The target is a transcription elongation factor GreA/GreB C-terminal domain-containing protein.

Target sequence: MDKQVLLDDVIAQLEQNVVTLTSAMEKTVDAATNEETVPEHKYDTLALEASYLAHGQAVRLEQVKSDIALLRKMVLNPFSSLDNVRLTAVVEIEDEDEVVSRFFVLPCAGGLTIEEATIKVVTPHSPLGKALIGKSIDDEVVVSIGEKLTHYAIIHLY

Starting nanobody, numbered sequentially along the chain: QVQLVESGGGLVQAGGSLRLSCAASGSTFSKDPVGWYRQAPGKQRELVAAIFPTGDTIYADSVKGRFTISRDNAKNTVYLQMNSLKPGDTAVYYCNLQSLASYEYPQYWGQGTQVTVSS

In silico complex, binder last:
Amino acid sequence: MDKQVLLDDVIAQLEQNVVTLTSAMEKTVDAATNEETVPEHKYDTLALEASYLAHGQAVRLEQVKSDIALLRKMVLNPFSSLDNVRLTAVVEIEDEDEVVSRFFVLPCAGGLTIEEATIKVVTPHSPLGKALIGKSIDDEVVVSIGEKLTHYAIIHLY
Amino acid sequence: QVQLVESGGGLVQAGGSLRLSCAASGSTFSKDPVGWYRQAPGKQRELVAAIFPTGDTIYADSVKGRFTISRDNAKNTVYLQMNSLKPGDTAVYYCNLQSLASYEYPQYWGQGTQVTVSS
Repeated sequence: MDKQVLLDDVIAQLEQNVVTLTSAMEKTVDAATNEETVPEHKYDTLALEASYLAHGQAVRLEQVKSDIALLRKMVLNPFSSLDNVRLTAVVEIEDEDEVVSRFFVLPCAGGLTIEEATIKVVTPHSPLGKALIGKSIDDEVVVSIGEKLTHYAIIHLY
Repeated sequence: QVQLVESGGGLVQAGGSLRLSCAASGSTFSKDPVGWYRQAPGKQRELVAAIFPTGDTIYADSVKGRFTISRDNAKNTVYLQMNSLKPGDTAVYYCNLQSLASYEYPQYWGQGTQVTVSS
């Protein structure tokens, strides 16, 4: 497993999100300010909504750029079977039905999928991430989401 | 997955007040922009107020000075205090959240709460 390839894929997906968000912001502003497509009596209402949407899109855009910068500075750590889960680990866990799931532990980009959706990014702040940090192979990991408890075992660490 | 539940709507006399609540679950609420929209019978849905993670707020001219949007991050709830209500404020009010927690689901909507202002 080449973890640099995994990290590069995460970064590339975030860079695509920057392009998409930038285009969405341009369209939002254009739709609100185009006098030929907006009736005058509705202009103030559409301008308010465009301000709300564009501001939210701008906040998202800055967060994604910050995440990219953070990921580009990361040093990937090698992991052995004796190590504890921490940032840059790829963790394989098995649930009670023997279903194996793979997670890349990163400081951001939680929920993003890589390797044709066979690996998911998890952050230390998520319920699963909090439960994984500090655990090692064969440890039981218990995750509470709402009222449901799910039990996992860590079976591989890279 | 984010869920939004509005409450606090009802029937009120002109000049009266109501406070709407929008409770959110499953989000990084304190980092998400939240807006209140309304839709009157026969009209398009329109934004009336919004609050941003910075604490900044915006308001439609028709409600400015009468409505106040606020956020309680400890309760994951956004409020819309509506004062000096007019019959023209009669509408279904919807909460909207712009999620930063998901790259796939940029916005969430509540089911709406009815506000009726009698003359």

Every structure here, and every gain, loss or tie, is a computational estimate rather than a measurement.

The first candidate is p.Phe52Met, which seems to leave predicted complex formation unaffected relative to the starting design. In the binder's CDR2, Phe52 rests against the target's Tyr52 and His55, and methionine keeps both partners. The binder's Tyr103 also picks up a hydrogen bond to the backbone of target Ala109. A flexible hydrophobic chain apparently serves as well as a ring here, and the starting design remains the incumbent.

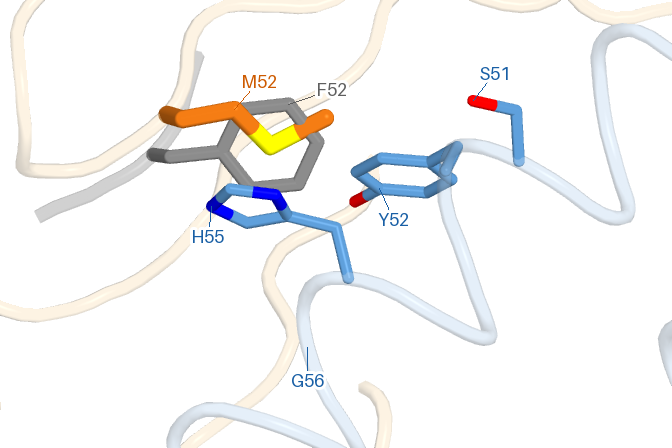
The p.Phe52Met site beside target Tyr52 and His55, with the old side chain in gray, the new one in orange and target residues in blue. Each close-up shows one of several predicted models, with close polar atoms joined by dashes; the text counts only contacts that most of the models share.

Next is p.Asn96Trp, a probable severe impairment. The binder's Asn96, in CDR3, lies against target Tyr52 and hydrogen bonds to it through both backbone and side chain. With tryptophan, no reliable bound arrangement emerges. The large indole probably cannot fit where the compact amide sits or reproduce its bonding, so Asn96 stays.

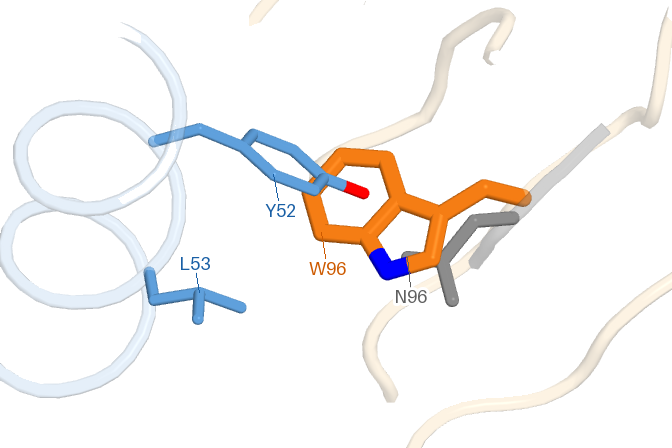
The p.Asn96Trp variant laid onto the earlier pose, with target Tyr52 and Leu53.

Checked in silico, p.Gly35Asp looks like a major downgrade. The binder's Gly35, in CDR1, uses its backbone to hydrogen bond with target Tyr52, and the aspartate variant cannot be placed on the target with confidence. Glycine likely allows a close approach that an added side chain, especially a charged one, would obstruct. The mutation is dropped.

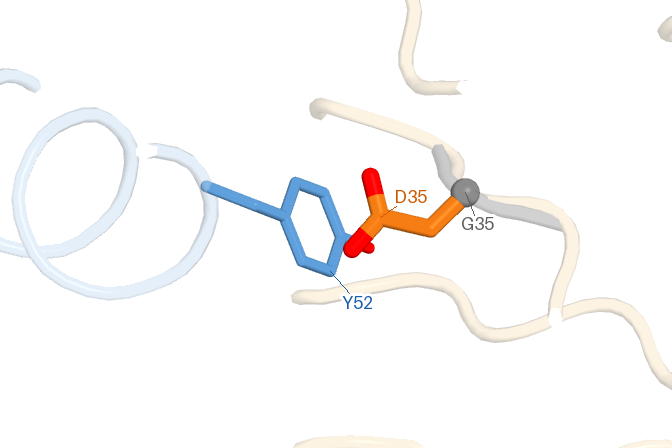
The p.Gly35Asp variant laid onto the earlier pose, with target Tyr52.

For p.Tyr59Phe, predicted affinity is flat. This CDR2 residue only grazes target Leu48, with or without its hydroxyl, which suggests the hydroxyl does little for the interface. A new contact between binder Tyr105 and target Gln57 brings no clear benefit, and the incumbent stands.

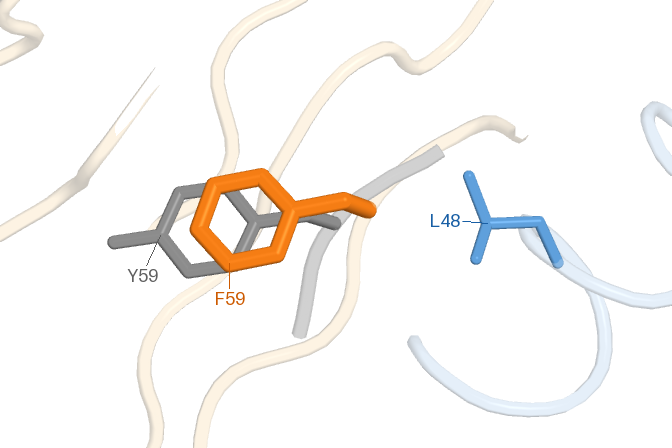
The p.Tyr59Phe site and target Leu48.

Relative to the incumbent, p.Tyr103Trp seems to make no difference to modelled complex formation. The binder's Tyr103, in CDR3, nestles against target Leu14, Val64 and Ala109 and hydrogen bonds to Asp67. Tryptophan keeps Val64 but trades the other partners for Asn17 and Arg60. The new packing may make up for what is lost, but with no net gain, tyrosine stays.

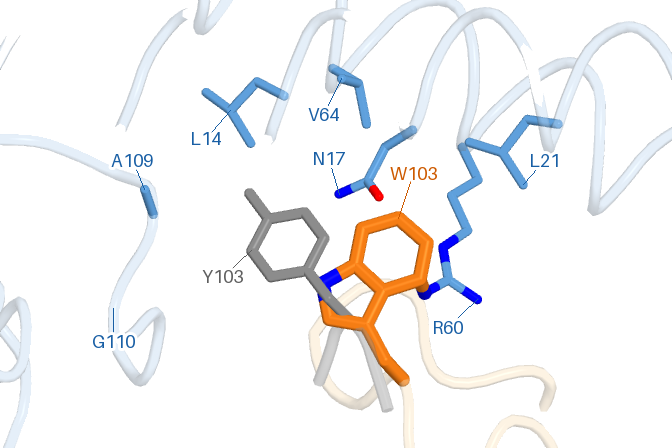
The p.Tyr103Trp site among target Leu14, Asn17, Arg60, Val64 and Ala109.

Back in CDR2, p.Phe52Thr is a probable wash. The shorter threonine still reaches target His55 but loses target Tyr52, while the binder's Pro33 gains a contact with His55. Taken with the methionine result, this suggests that the position needs neither a ring nor much bulk. The incumbent is unchanged.

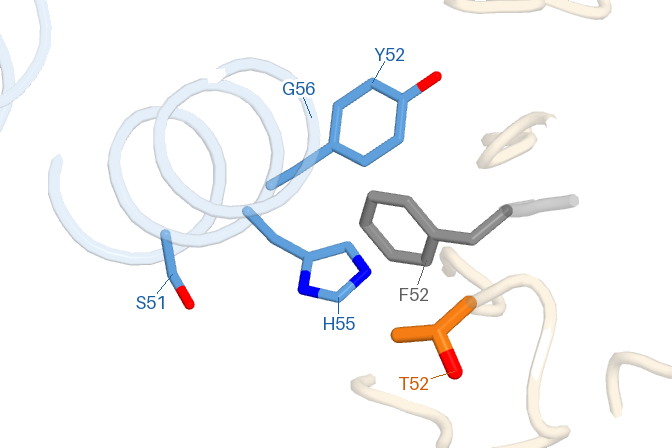
The p.Phe52Thr site beside target Tyr52 and His55.

Modelled against the target, p.Ser102Trp looks like a tie. The binder's Ser102, in CDR3, makes a backbone hydrogen bond to target Arg60, whereas tryptophan loses that bond and merely brushes Gly110 and Gly111. Binder Tyr103 lets go of target Asp67 and Ala109, while binder Tyr105 settles against Arg60 and Val64. The loop seems to exchange one set of contacts for a comparable one, and the mutation is not kept.

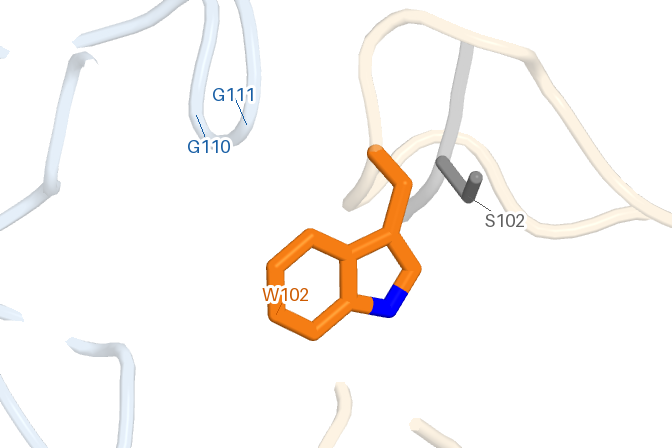
The p.Ser102Trp site near target Gly110 and Gly111.

With p.Gly35Pro, predicted affinity falls sharply. The binder's glycine offers a backbone hydrogen bond to target Tyr52, and the proline variant yields no trustworthy complex. Proline has no amide hydrogen, constrains the backbone and takes up room. Since aspartate fares just as poorly, the simplest inference is that this spot has little space for a side chain. Gly35 remains.

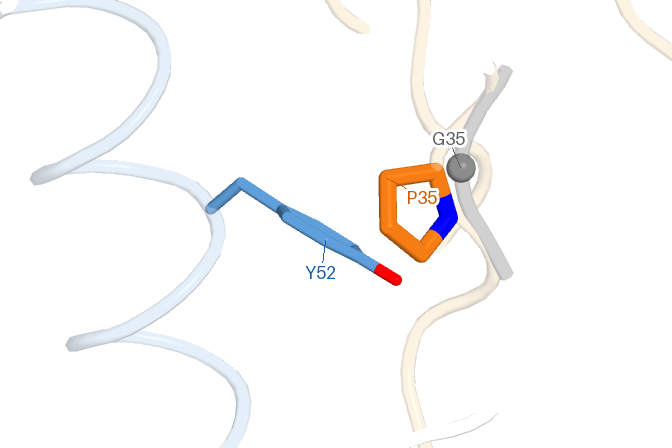
The p.Gly35Pro variant laid onto the earlier pose, with target Tyr52.

Compared with the incumbent, p.Tyr59Val seems to leave computed complex formation where it was. Valine, like tyrosine and phenylalanine before it, makes only glancing contact with target Leu48. Even the ring appears dispensable at this peripheral binder position, and the starting design holds its place.

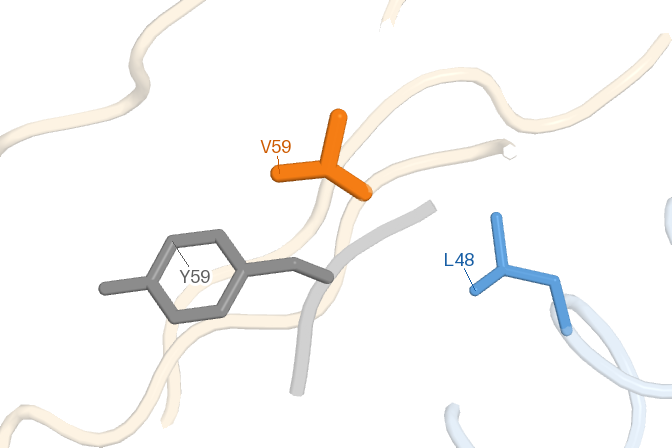
The p.Tyr59Val site and target Leu48.

In CDR3, p.Leu100Ala is a probable improvement. The binder's leucine leans on target Val59 and Arg60, while alanine touches Gln63 and forms a backbone hydrogen bond to Arg60. The effects spread: binder Pro33 reaches target Val59, binder Tyr103 makes a backbone-to-backbone hydrogen bond with target Gly110, and binder Glu104 forms a salt bridge with target Lys120. A small, uncharged side chain plausibly lets the whole loop seat better against the helix and its surroundings. This candidate becomes the incumbent.

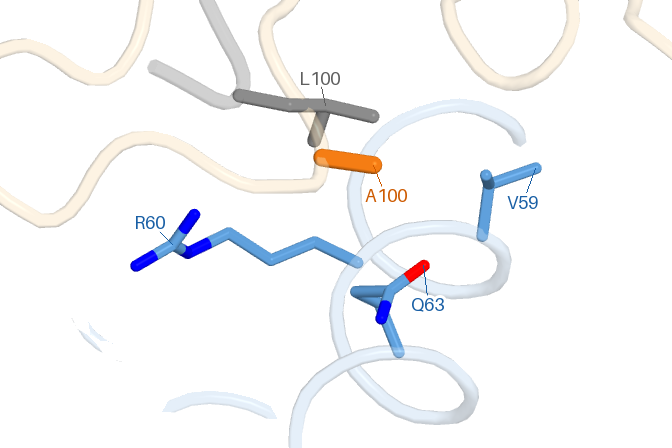
The p.Leu100Ala site with target Val59, Arg60 and Gln63.

Tested in silico on that background, p.Ser102Asp looks like an upgrade. Aspartate keeps serine's backbone hydrogen bond to target Arg60. The binder's Ala100 now meets target Val59 as Pro33 leaves it, and binder Ala101 meets target Gln63. A negative charge near arginine could help, but no salt bridge appears, so the contacts only partly explain the gain. The new incumbent carries p.Leu100Ala/p.Ser102Asp.

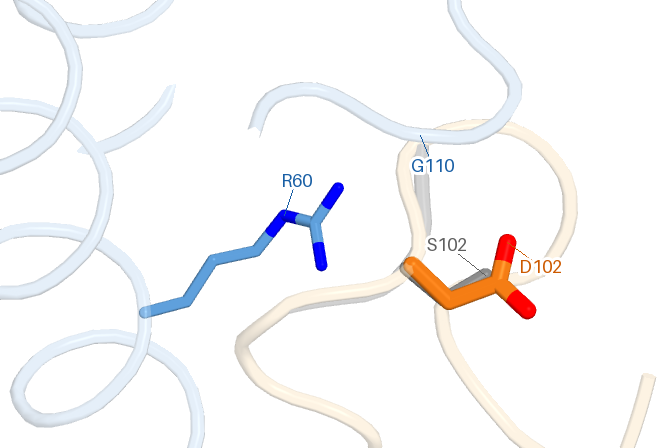
The p.Ser102Asp site with target Arg60 and Gly110.

For p.Ala100Asp, predicted affinity goes down. The binder's Ala100 touches target Val59 and Gln63 and bonds to Arg60 through its backbone. Aspartate gives these up to lie against Arg60 in a salt bridge, and the pose shifts. Binder Lys31 and Asp32 now engage Arg60 too, and Pro33 meets target Gly56. However, binder Ser99 and Asp102 lose their backbone bonds to Arg60, and Ala101 leaves Gln63. The new charge pairs seem a poor trade for a well-seated loop, so alanine stays.

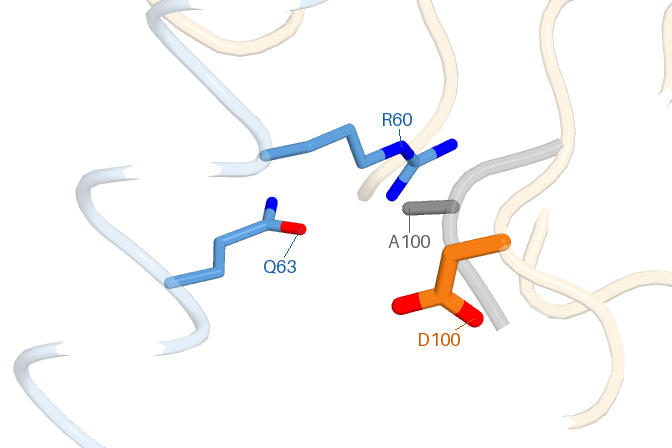
The p.Ala100Asp site with target Arg60 and Gln63, the old binder laid onto the new pose.

Relative to the incumbent, p.Gln98Leu seems to strongly disfavor complex formation in the model. The binder's Gln98, in CDR3, sits against target Tyr52 and Leu53 and hydrogen bonds to the backbone of Tyr52. The leucine variant finds no convincing way to dock. Leucine is similar in size but branched and nonpolar, so the missing hydrogen bond, the altered shape or both may be responsible. Gln98 is retained.

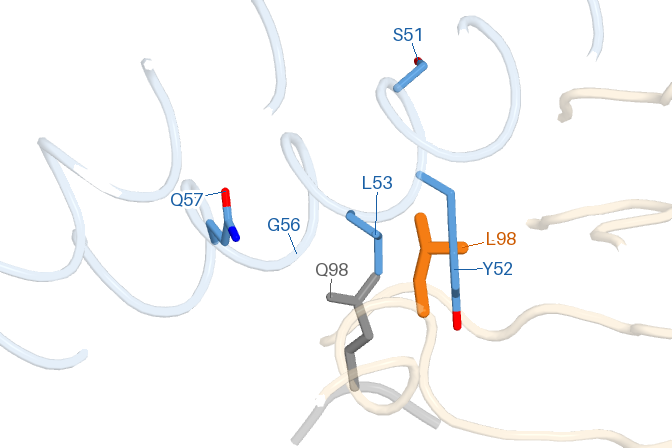
The p.Gln98Leu variant laid onto the earlier pose, with target Tyr52 and Leu53.

Further along CDR3, p.Pro106Leu is probably neutral. The binder's proline just skims target Arg60, and leucine makes fuller contact with it, but binder Ala100 loses its hold on target Val59. The two changes may simply cancel, and the incumbent stands.

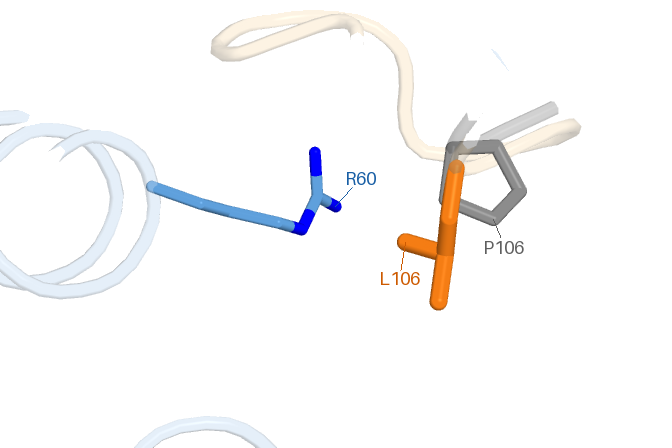
The p.Pro106Leu site and target Arg60.

Checked computationally, p.Tyr103Gly looks like a steep downgrade. In the incumbent, binder Tyr103 fits against target Leu14, Val64, Ala109 and Leu112, hydrogen bonds to Asp67 and pairs its backbone with Gly110. Glycine retains none of this and only grazes Arg60. Its neighbors suffer too, with binder Ala100, Ala101 and Glu104 parting from target Val59, Gln63 and Gly111, respectively. Given that tryptophan is tolerated in the starting design, a large aromatic side chain likely anchors this stretch of the loop. The mutation is discarded.

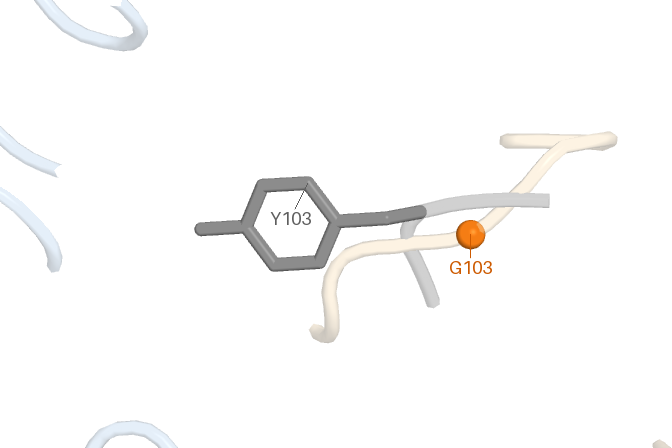
The p.Tyr103Gly site, with the old binder laid onto the new pose and no target residue close enough to be drawn.

The best design overall carries p.Leu100Ala/p.Ser102Asp. It is predicted to bind far better than the starting nanobody, although confidence in the modelled interface is only moderate.

Final sequence: QVQLVESGGGLVQAGGSLRLSCAASGSTFSKDPVGWYRQAPGKQRELVAAIFPTGDTIYADSVKGRFTISRDNAKNTVYLQMNSLKPGDTAVYYCNLQSAADYEYPQYWGQGTQVTVSS

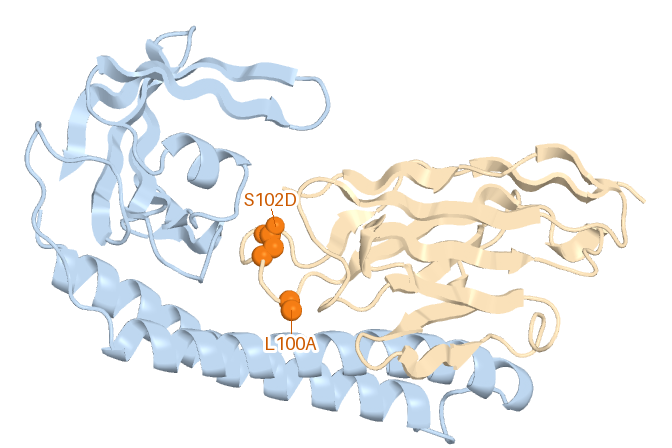
The whole final complex, with the target in pale blue, the binder in pale orange and the side chains changed by p.Leu100Ala/p.Ser102Asp as orange spheres.

So what does this target want from a binder? The predictions favor a close, hydrogen-bonded fit around its helical Tyr52, with glycine at binder position 35, asparagine at 96 and glutamine at 98. Every replacement tried at those positions is heavily penalized. Binder Pro33, Tyr37, Leu47, Ala50 and Ile58 complete that surface, with Tyr37 also bonding to target Glu49, though none is tested by mutation. Also untested is the potentially repulsive pairing of binder Asp61 with target Asp44.

At the other end of the interface, the predictions favor a CDR3 whose backbone can hydrogen bond to target Arg60 and Gly110. That goes with small, neutral alanine at binder position 100, aspartate at 102, and Glu104 within reach of target Lys120. Position 103 calls for a large aromatic residue against the hydrophobic patch around target Val64. Binder positions 52, 59 and 106 accept the substitutions tried but gain nothing from them. The modelled results argue against crowding target Tyr52 or removing its polar partners, stripping the side chain from binder position 103, and chasing a salt bridge from position 100 at the expense of the loop's backbone bonds.